# Reading the interface of a minibinder against a GntR family regulator

The target is a GntR family transcriptional regulator from Clostridia. The site combines a loop near its N terminus, a second loop further along the chain, and the helices beside them.

Target sequence: MLLRIEFESDIPIYMQIKNQIIEGIALGMLKEGDELPSIRQLASDFGINLHTVKKAYDILKDEGFLNVHRRKGYVVTKNATADDNFIESLKKEIHPILANAYCRGMTQDEILRICKEILEQFKNKV

The binder has 66 residues and meets this site with two helices.

Starting sequence: NERELRRLNRAKRRLERAVRIVMALIDEFEEAGAPPDALRLLFRIHNRLNRSMHRVAEAKRAVRAQ

Structure prediction before any mutation:
């Protein structure tokens, strides 16, 4: 599994791992039932702390993107949902981004076109 | 050689301990509702400790390759 770890980022590495795994699922590079590397293997491959990897995997499990299988380890699932709490959090995160775009003179149609272009990159539609 | 690898392994274990302490602090600050600036500082420390672990792993590979 290819990860790009940015040690100089303000984003903690366990969140970087989480975000890149979710992106891999959205792009169809990781599919339901796929086995992820063990925590130990991933930590060894990237030379990072084993507990950092564990935290990333535990967050993904709690959010419904992974399950723990007795023999397979961590396995990709499609149990994550967009409940009211997620939708509220999403609006809060997007709000300042849209405000910036609006102040720069972007129209609603321009913003929606960009969203559509990004979503068209994703292959897990059904 | 084995002596150099033993030094690098000791450094790795100390860094692992440091990362666990920082991660525990992050958890405590989140539960206490700490301001975002304090959390960002802890995130940077966490990432820098992991960078040091990465460099130790690279050094270990170089020693094993000659």
């Amino acid at each position: 599994m290819l990860l790009r770890i940015e040690f100089e980022s303000d984003i903690p590495i366990y969140m970087q791992i989480k975000n890149q795994i979710i992106e891999g699922i959205a792009l169809g590079m990781l599919k339901e039932g796929d086995e992820l590397p063990s925590i130990r293997q991933l930590a060894s491959d990237f030379g990072i702390n084993l507990h950092t990897v564990k935290k990333a995997y535990d967050i993904l499990k709690d959010e419904g993107f992974l399950n723990v299988h007795r023999r397979k380890g961590y396995v990709v699932t499609k149990n994550a949902t967009a409940d009211d709490n997620f939708i509220e959090s999403l609006k809060k995160e997007i709000h300042p981004i849209l405000a910036n775009a609006y102040c720069r003179g972007m129209t609603q149609d321009e913003i929606l076109r960009i969203c559509k272009e990004i979503l068209e990159q994703f292959k897990n539609k059904v | 050689n084995e002596r150099e690898l033993r030094r690098l392994n000791r450094a790795k274990r100390r860094l692992e301990r440091a990362v666990r302490i920082v991660m525990a602090l992050i958890d405590e600050f989140e539960e206490a509702g700490a301001p975002p600036d304090a959390l960002r500082l802890l995130f940077r420390i966490h990432n820098r400790l992991n960078r040091s672990m990465h460099r130790v792993a690279e050094a270990k590979r170089a020693v094993r390759a000659q």

Every verdict on binding here comes from a prediction about the interface, so structures and outcomes alike are computed, not measured. Each design is made from the running best and compared with it.

## The target's loops and their borders

Binder E16, on helix 1, grazes target N49. Binder N47, on helix 2, hydrogen-bonds to the backbone of target S9, I11 and I13 and rests against P12 and I13. What do E16Y and N47S do together?

Prediction: The pair greatly weakens binding, and no reliable pose emerges. Serine may be too short to reach those backbone groups, but the blame cannot be divided between the mutations.

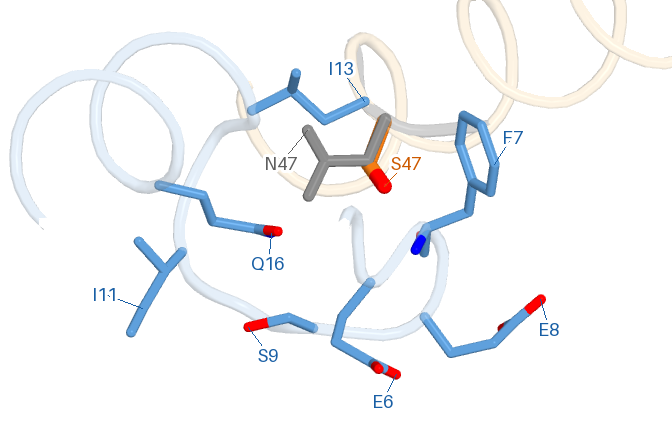
N47S laid onto the earlier pose near target S9, I11 and I13, with the old side chain gray, the new one orange and target residues blue. Dashes in these pictures mark polar contacts in a single prediction; the text follows the consensus of the predictions, so the two can differ.

Binder R40 only brushes target D10. What follows from R40I?

Prediction: Binding strengthens, and this design becomes the running best. I40 lies against target D10. A compact side chain may settle at this edge more readily than flexible arginine, though so small a contact explains little by itself.

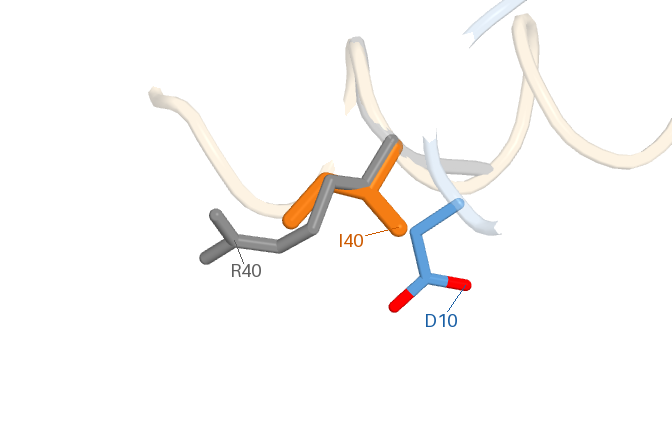
R40I beside target D10.

Binder D27 forms a salt bridge with target K55. Binder N50 sits among target F7, I13 and I48, hydrogen-bonding to T52 and the backbone of N49. How does a design with D27P and N50S fare?

Prediction: It weakens binding and is set aside. The binder adopts a different pose, where P27 has no lasting target contact and S50 touches target F7 and bonds to the backbone of I5 and F7. Either proline in a helix or the shorter side chain at 50 could be responsible.

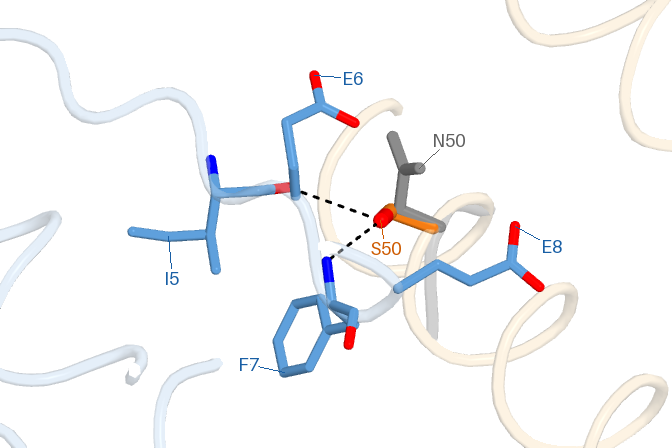
N50S near target I5 and F7, with the old binder laid onto the new pose.

Binder I26 scarcely reaches target Y14. What happens with I26Y?

Prediction: Binding weakens sharply, and the binder cannot be placed with confidence. Slight contact need not mean spare room: tyrosine may crowd the target or disturb the binder's own helix packing.

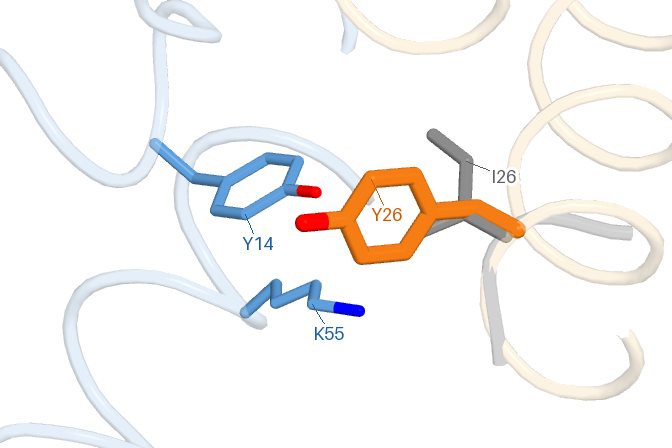
I26Y laid onto the earlier pose, near target Y14 and K55.

Binder H54 leans on target F7, hydrogen-bonds to the backbone of F46, and shares a backbone-to-backbone hydrogen bond with G47. What does H54V change?

Prediction: Binding stays about the same, and the running best keeps H54. Valine loses the bond to target F46 but touches F7 and G47 and retains the backbone bond. The imidazole therefore seems dispensable.

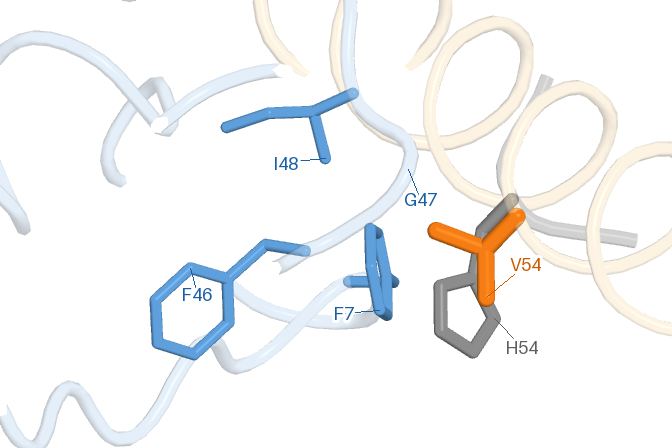
H54V beside target F7, F46 and G47.

Binder E16 makes only glancing contact with target N49. What comes of shortening it by one carbon, with E16D?

Prediction: The mutation strengthens binding and joins R40I in the running best. D16 hydrogen-bonds to target N49. Since the charge is unchanged, the likely gain is geometric, with the shorter side chain holding its carboxylate where the bond can form.

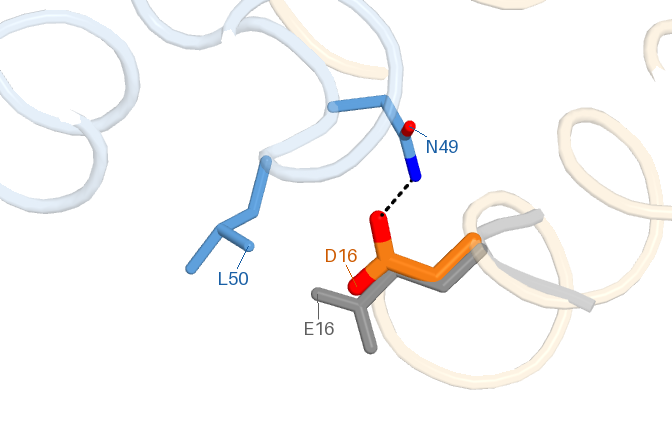
E16D beside target N49 and L50.

## The faces of the two binder helices

Binder N47 bonds to the backbone of target S9, I11 and I13, while binder N50 bonds to target T52 and the N49 backbone. Where do N47D and N50H lead?

Prediction: Together they weaken binding severely, leaving no trustworthy pose. Aspartate lacks asparagine's hydrogen-bond donor, and histidine is bulkier than the amide it replaces. Either could upset these bonds.

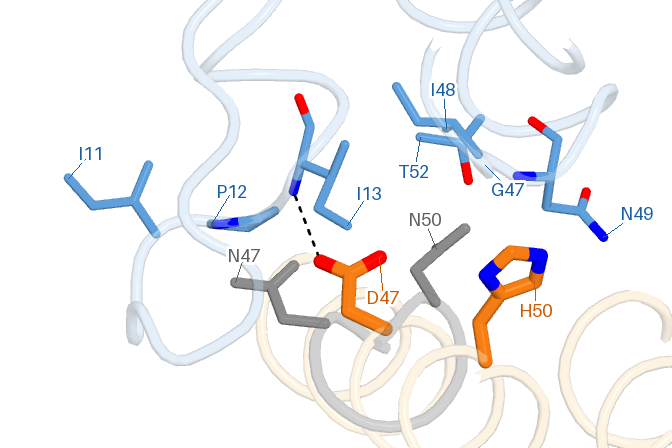
N47D and N50H among target I11, I13, N49 and T52.

Binder F43 rests on target P12. How does exchanging one ring for another, F43H, turn out?

Prediction: Binding is much weaker. H43 touches target P12 and Y14, and binder R51 gains packing against target E8. However, binder I40 leaves target D10, and binder H46 loses its packing on target I13 and Y14. The smaller, more polar ring probably covers proline less well and unsettles its neighbours.

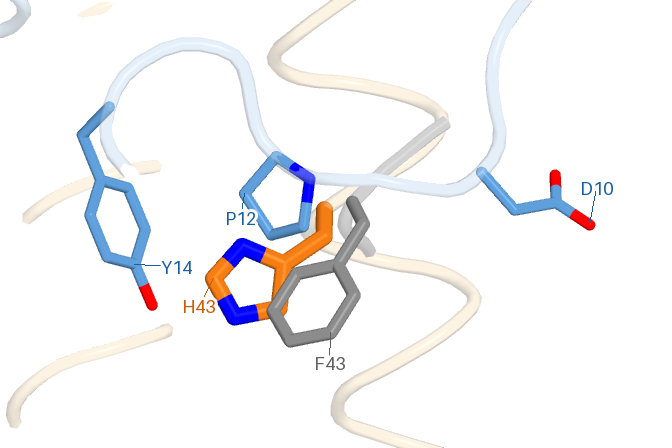
F43H beside target D10, P12 and Y14.

Binder V19 contacts target N49, and binder M23 lies across target H51, T52 and K55. What is the effect of V19H with M23K?

Prediction: This design greatly weakens binding and yields no dependable pose. Both mutations replace nonpolar packing with polar groups, and lysine may also be repelled by target K55. Their separate effects are unknown.

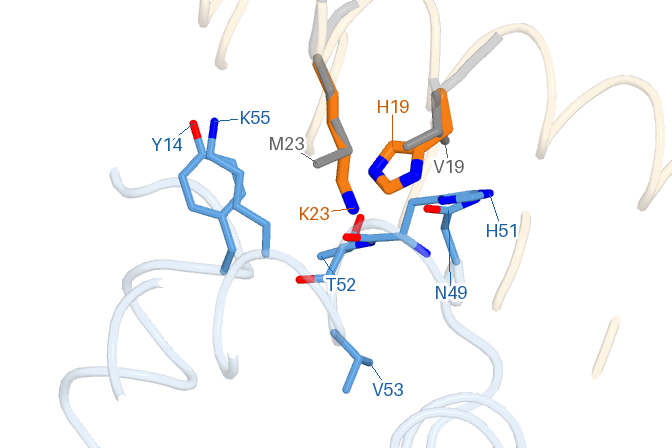
V19H and M23K laid onto the earlier pose, near target N49, H51, T52 and K55.

Suppose binder M23, against target H51, T52 and K55, becomes aromatic. What does M23F do?

Prediction: It weakens binding by a wide margin. F23 keeps those neighbours and adds target Y14. Binder H46, meanwhile, gains target P12 but loses its packing on I13 and its hydrogen bond to T52. The rigid ring plausibly makes room for itself at the expense of H46.

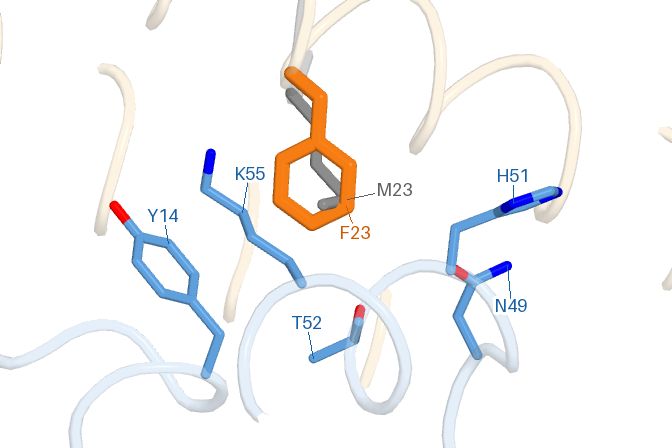
M23F among target Y14, H51, T52 and K55.

Besides its backbone hydrogen bonds, binder N47 nestles against target F7, P12 and I13. What about N47R alone?

Prediction: Binding weakens drastically, with no convincing pose. Arginine is probably too long to reproduce the close fit of a small amide against the loop.

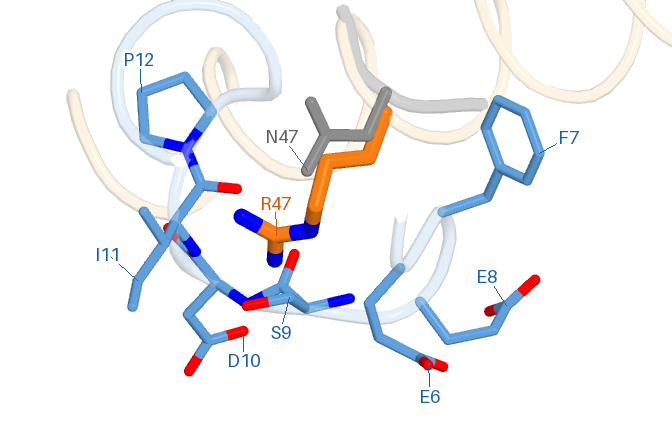
N47R laid onto the earlier pose, near target F7, S9, I11 and P12.

## Around target N49 and F7

Binder D16 hydrogen-bonds to target N49. What does D16P bring?

Prediction: The mutation strongly weakens binding, so D16 stays. P16 hardly reaches target N49. Losing the bond probably matters, and proline may also distort helix 1.

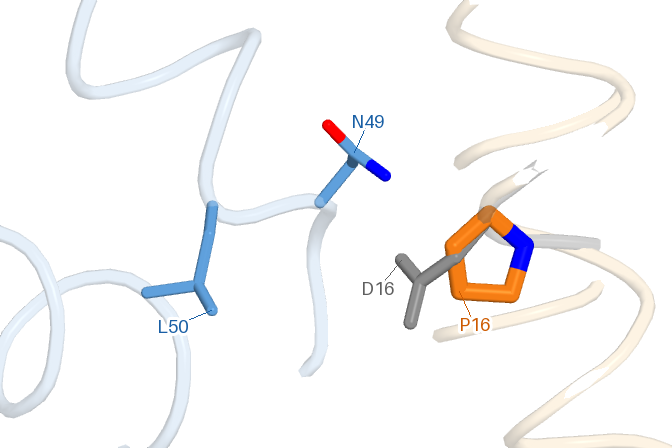
D16P beside target N49 and L50.

Binder R51 touches target F7 and forms a salt bridge with E8, while binder M53 lies against target I48 and N49. How do R51H and M53L fare together?

Prediction: They strengthen binding, and both enter the running best. Binder H51 keeps only the contact with target F7, and binder L53 only that with target N49. The contacts do not explain the gain, and neither mutation can be credited alone.

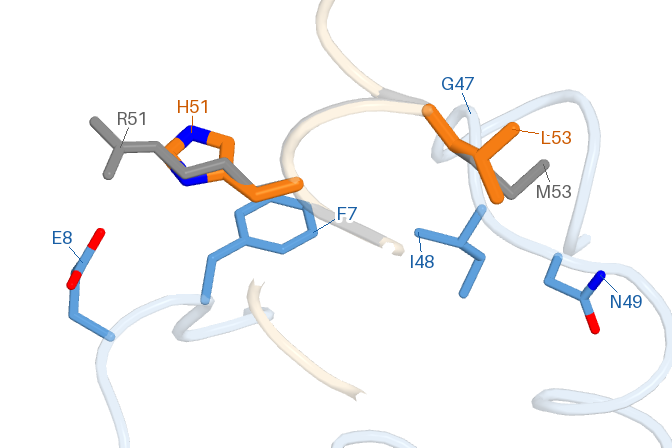
R51H and M53L near target F7, E8, I48 and N49.

## The target helix at H51 and the N-terminal loop

Binder M23 still spans target H51, T52 and K55. What happens with M23L?

Prediction: Binding is essentially unchanged, and M23 is retained. L23 touches target Y14 and H51, while binder I40 loses contact with target D10. An aliphatic side chain of similar size appears sufficient, even with different neighbours.

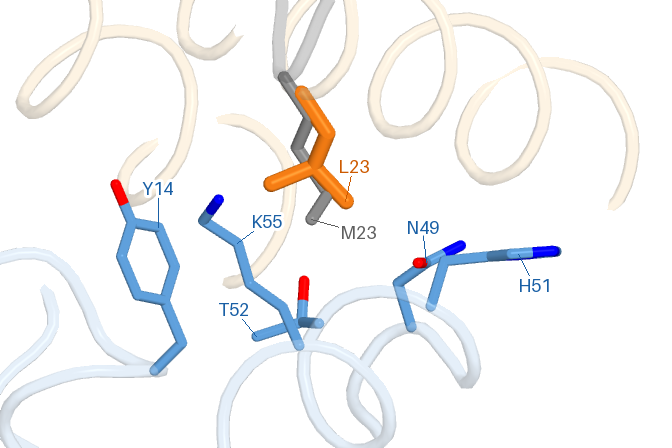
M23L among target Y14, H51, T52 and K55.

Binder N47 holds the backbone of target S9, I11 and I13, and binder H51 rests against target F7. What results from N47A with H51I?

Prediction: Binding is far weaker, and no pose is reliable. Alanine cannot make side-chain hydrogen bonds, a likely cause that fits the other designs altering N47, although H51I may contribute.

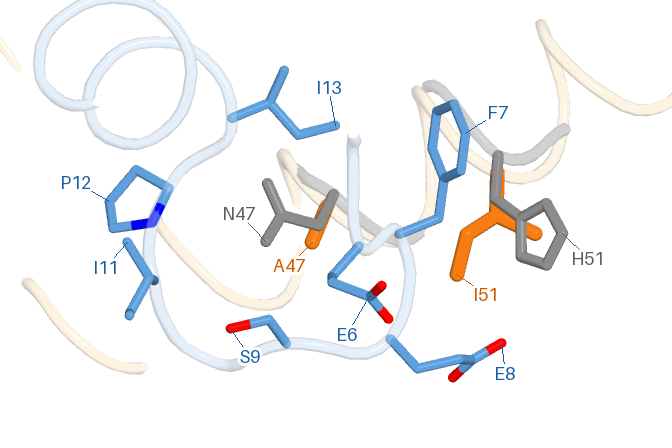
N47A and H51I near target F7, S9, I11 and I13.

Binder I40 sits against target D10. What does I40R do in the present running best?

Prediction: It leaves binding about the same, and I40 is kept. Arginine again only skims target D10. The earlier advantage of isoleucine does not reappear, which suggests that it depends on the rest of the sequence.

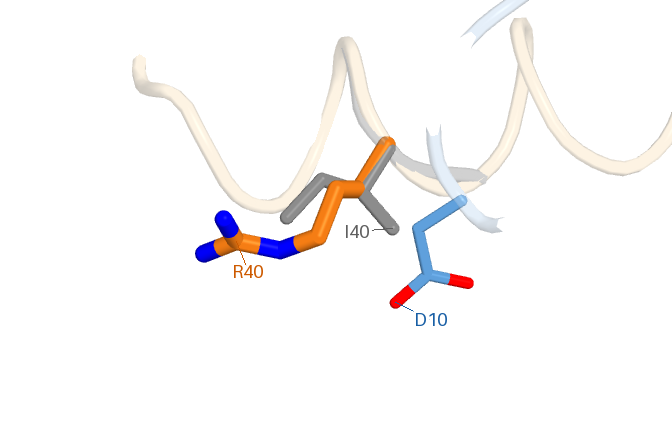
I40R beside target D10.

Binder M23 covers target H51, T52 and K55, and binder F43 covers target P12. Where do M23Q and F43M take the design?

Prediction: The combination weakens binding greatly and gives no credible pose. Added polarity at 23, loss of the ring at 43, or both could account for it.

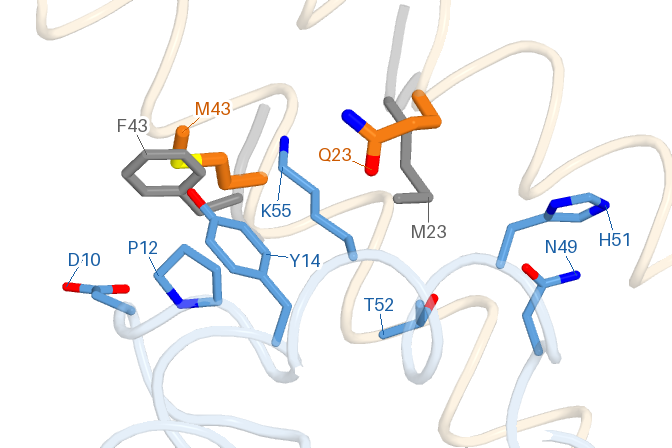
M23Q and F43M near target P12, H51, T52 and K55.

## The whole interface

The best design overall carries E16D, R40I, R51H and M53L. Together these mutations are predicted to strengthen binding greatly over the start, and the interface is modelled with confidence.

Final sequence: NERELRRLNRAKRRLDRAVRIVMALIDEFEEAGAPPDALILLFRIHNRLNHSLHRVAEAKRAVRAQ

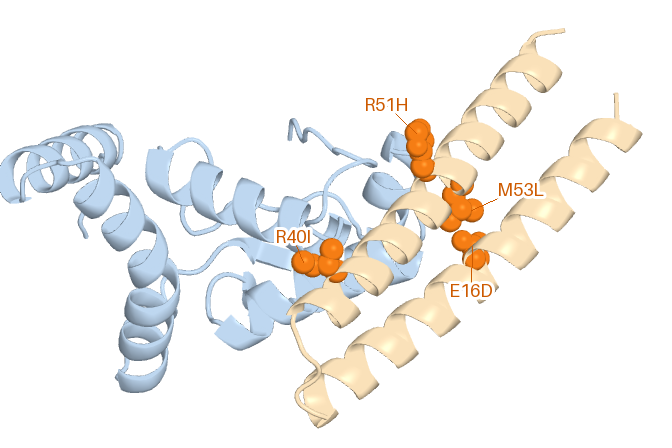
The final complex, with the target pale blue, the binder pale orange and side chains that differ from the start as orange spheres.

What, then, does this target want from a binder? On helix 2, the predictions favor asparagine at 47 and 50, where small amides can bond to the backbone of the target's loops. The case is firmer for N47, since N50 changes only alongside other mutations. They also favor the nonpolar ring of binder F43 over target P12, and binder H46 left seated against target I13, Y14 and T52.

On helix 1, they favor aspartate at 16 to bond with target N49, and a medium-sized nonpolar residue, methionine or leucine, at 23. Binder D27, R44 and R48 form modelled salt bridges with target K55, D10 and E8, respectively, though none is tested alone. Binder H51 and L53 are favored as a pair, while positions 40 and 54 allow some latitude.

The predictions argue against large aromatics at binder positions 23 and 26, histidine at 43, proline at 16, and giving up the amide at 47. A mutation that adds contacts can still weaken predicted binding, so each is best judged along with what happens to its neighbours.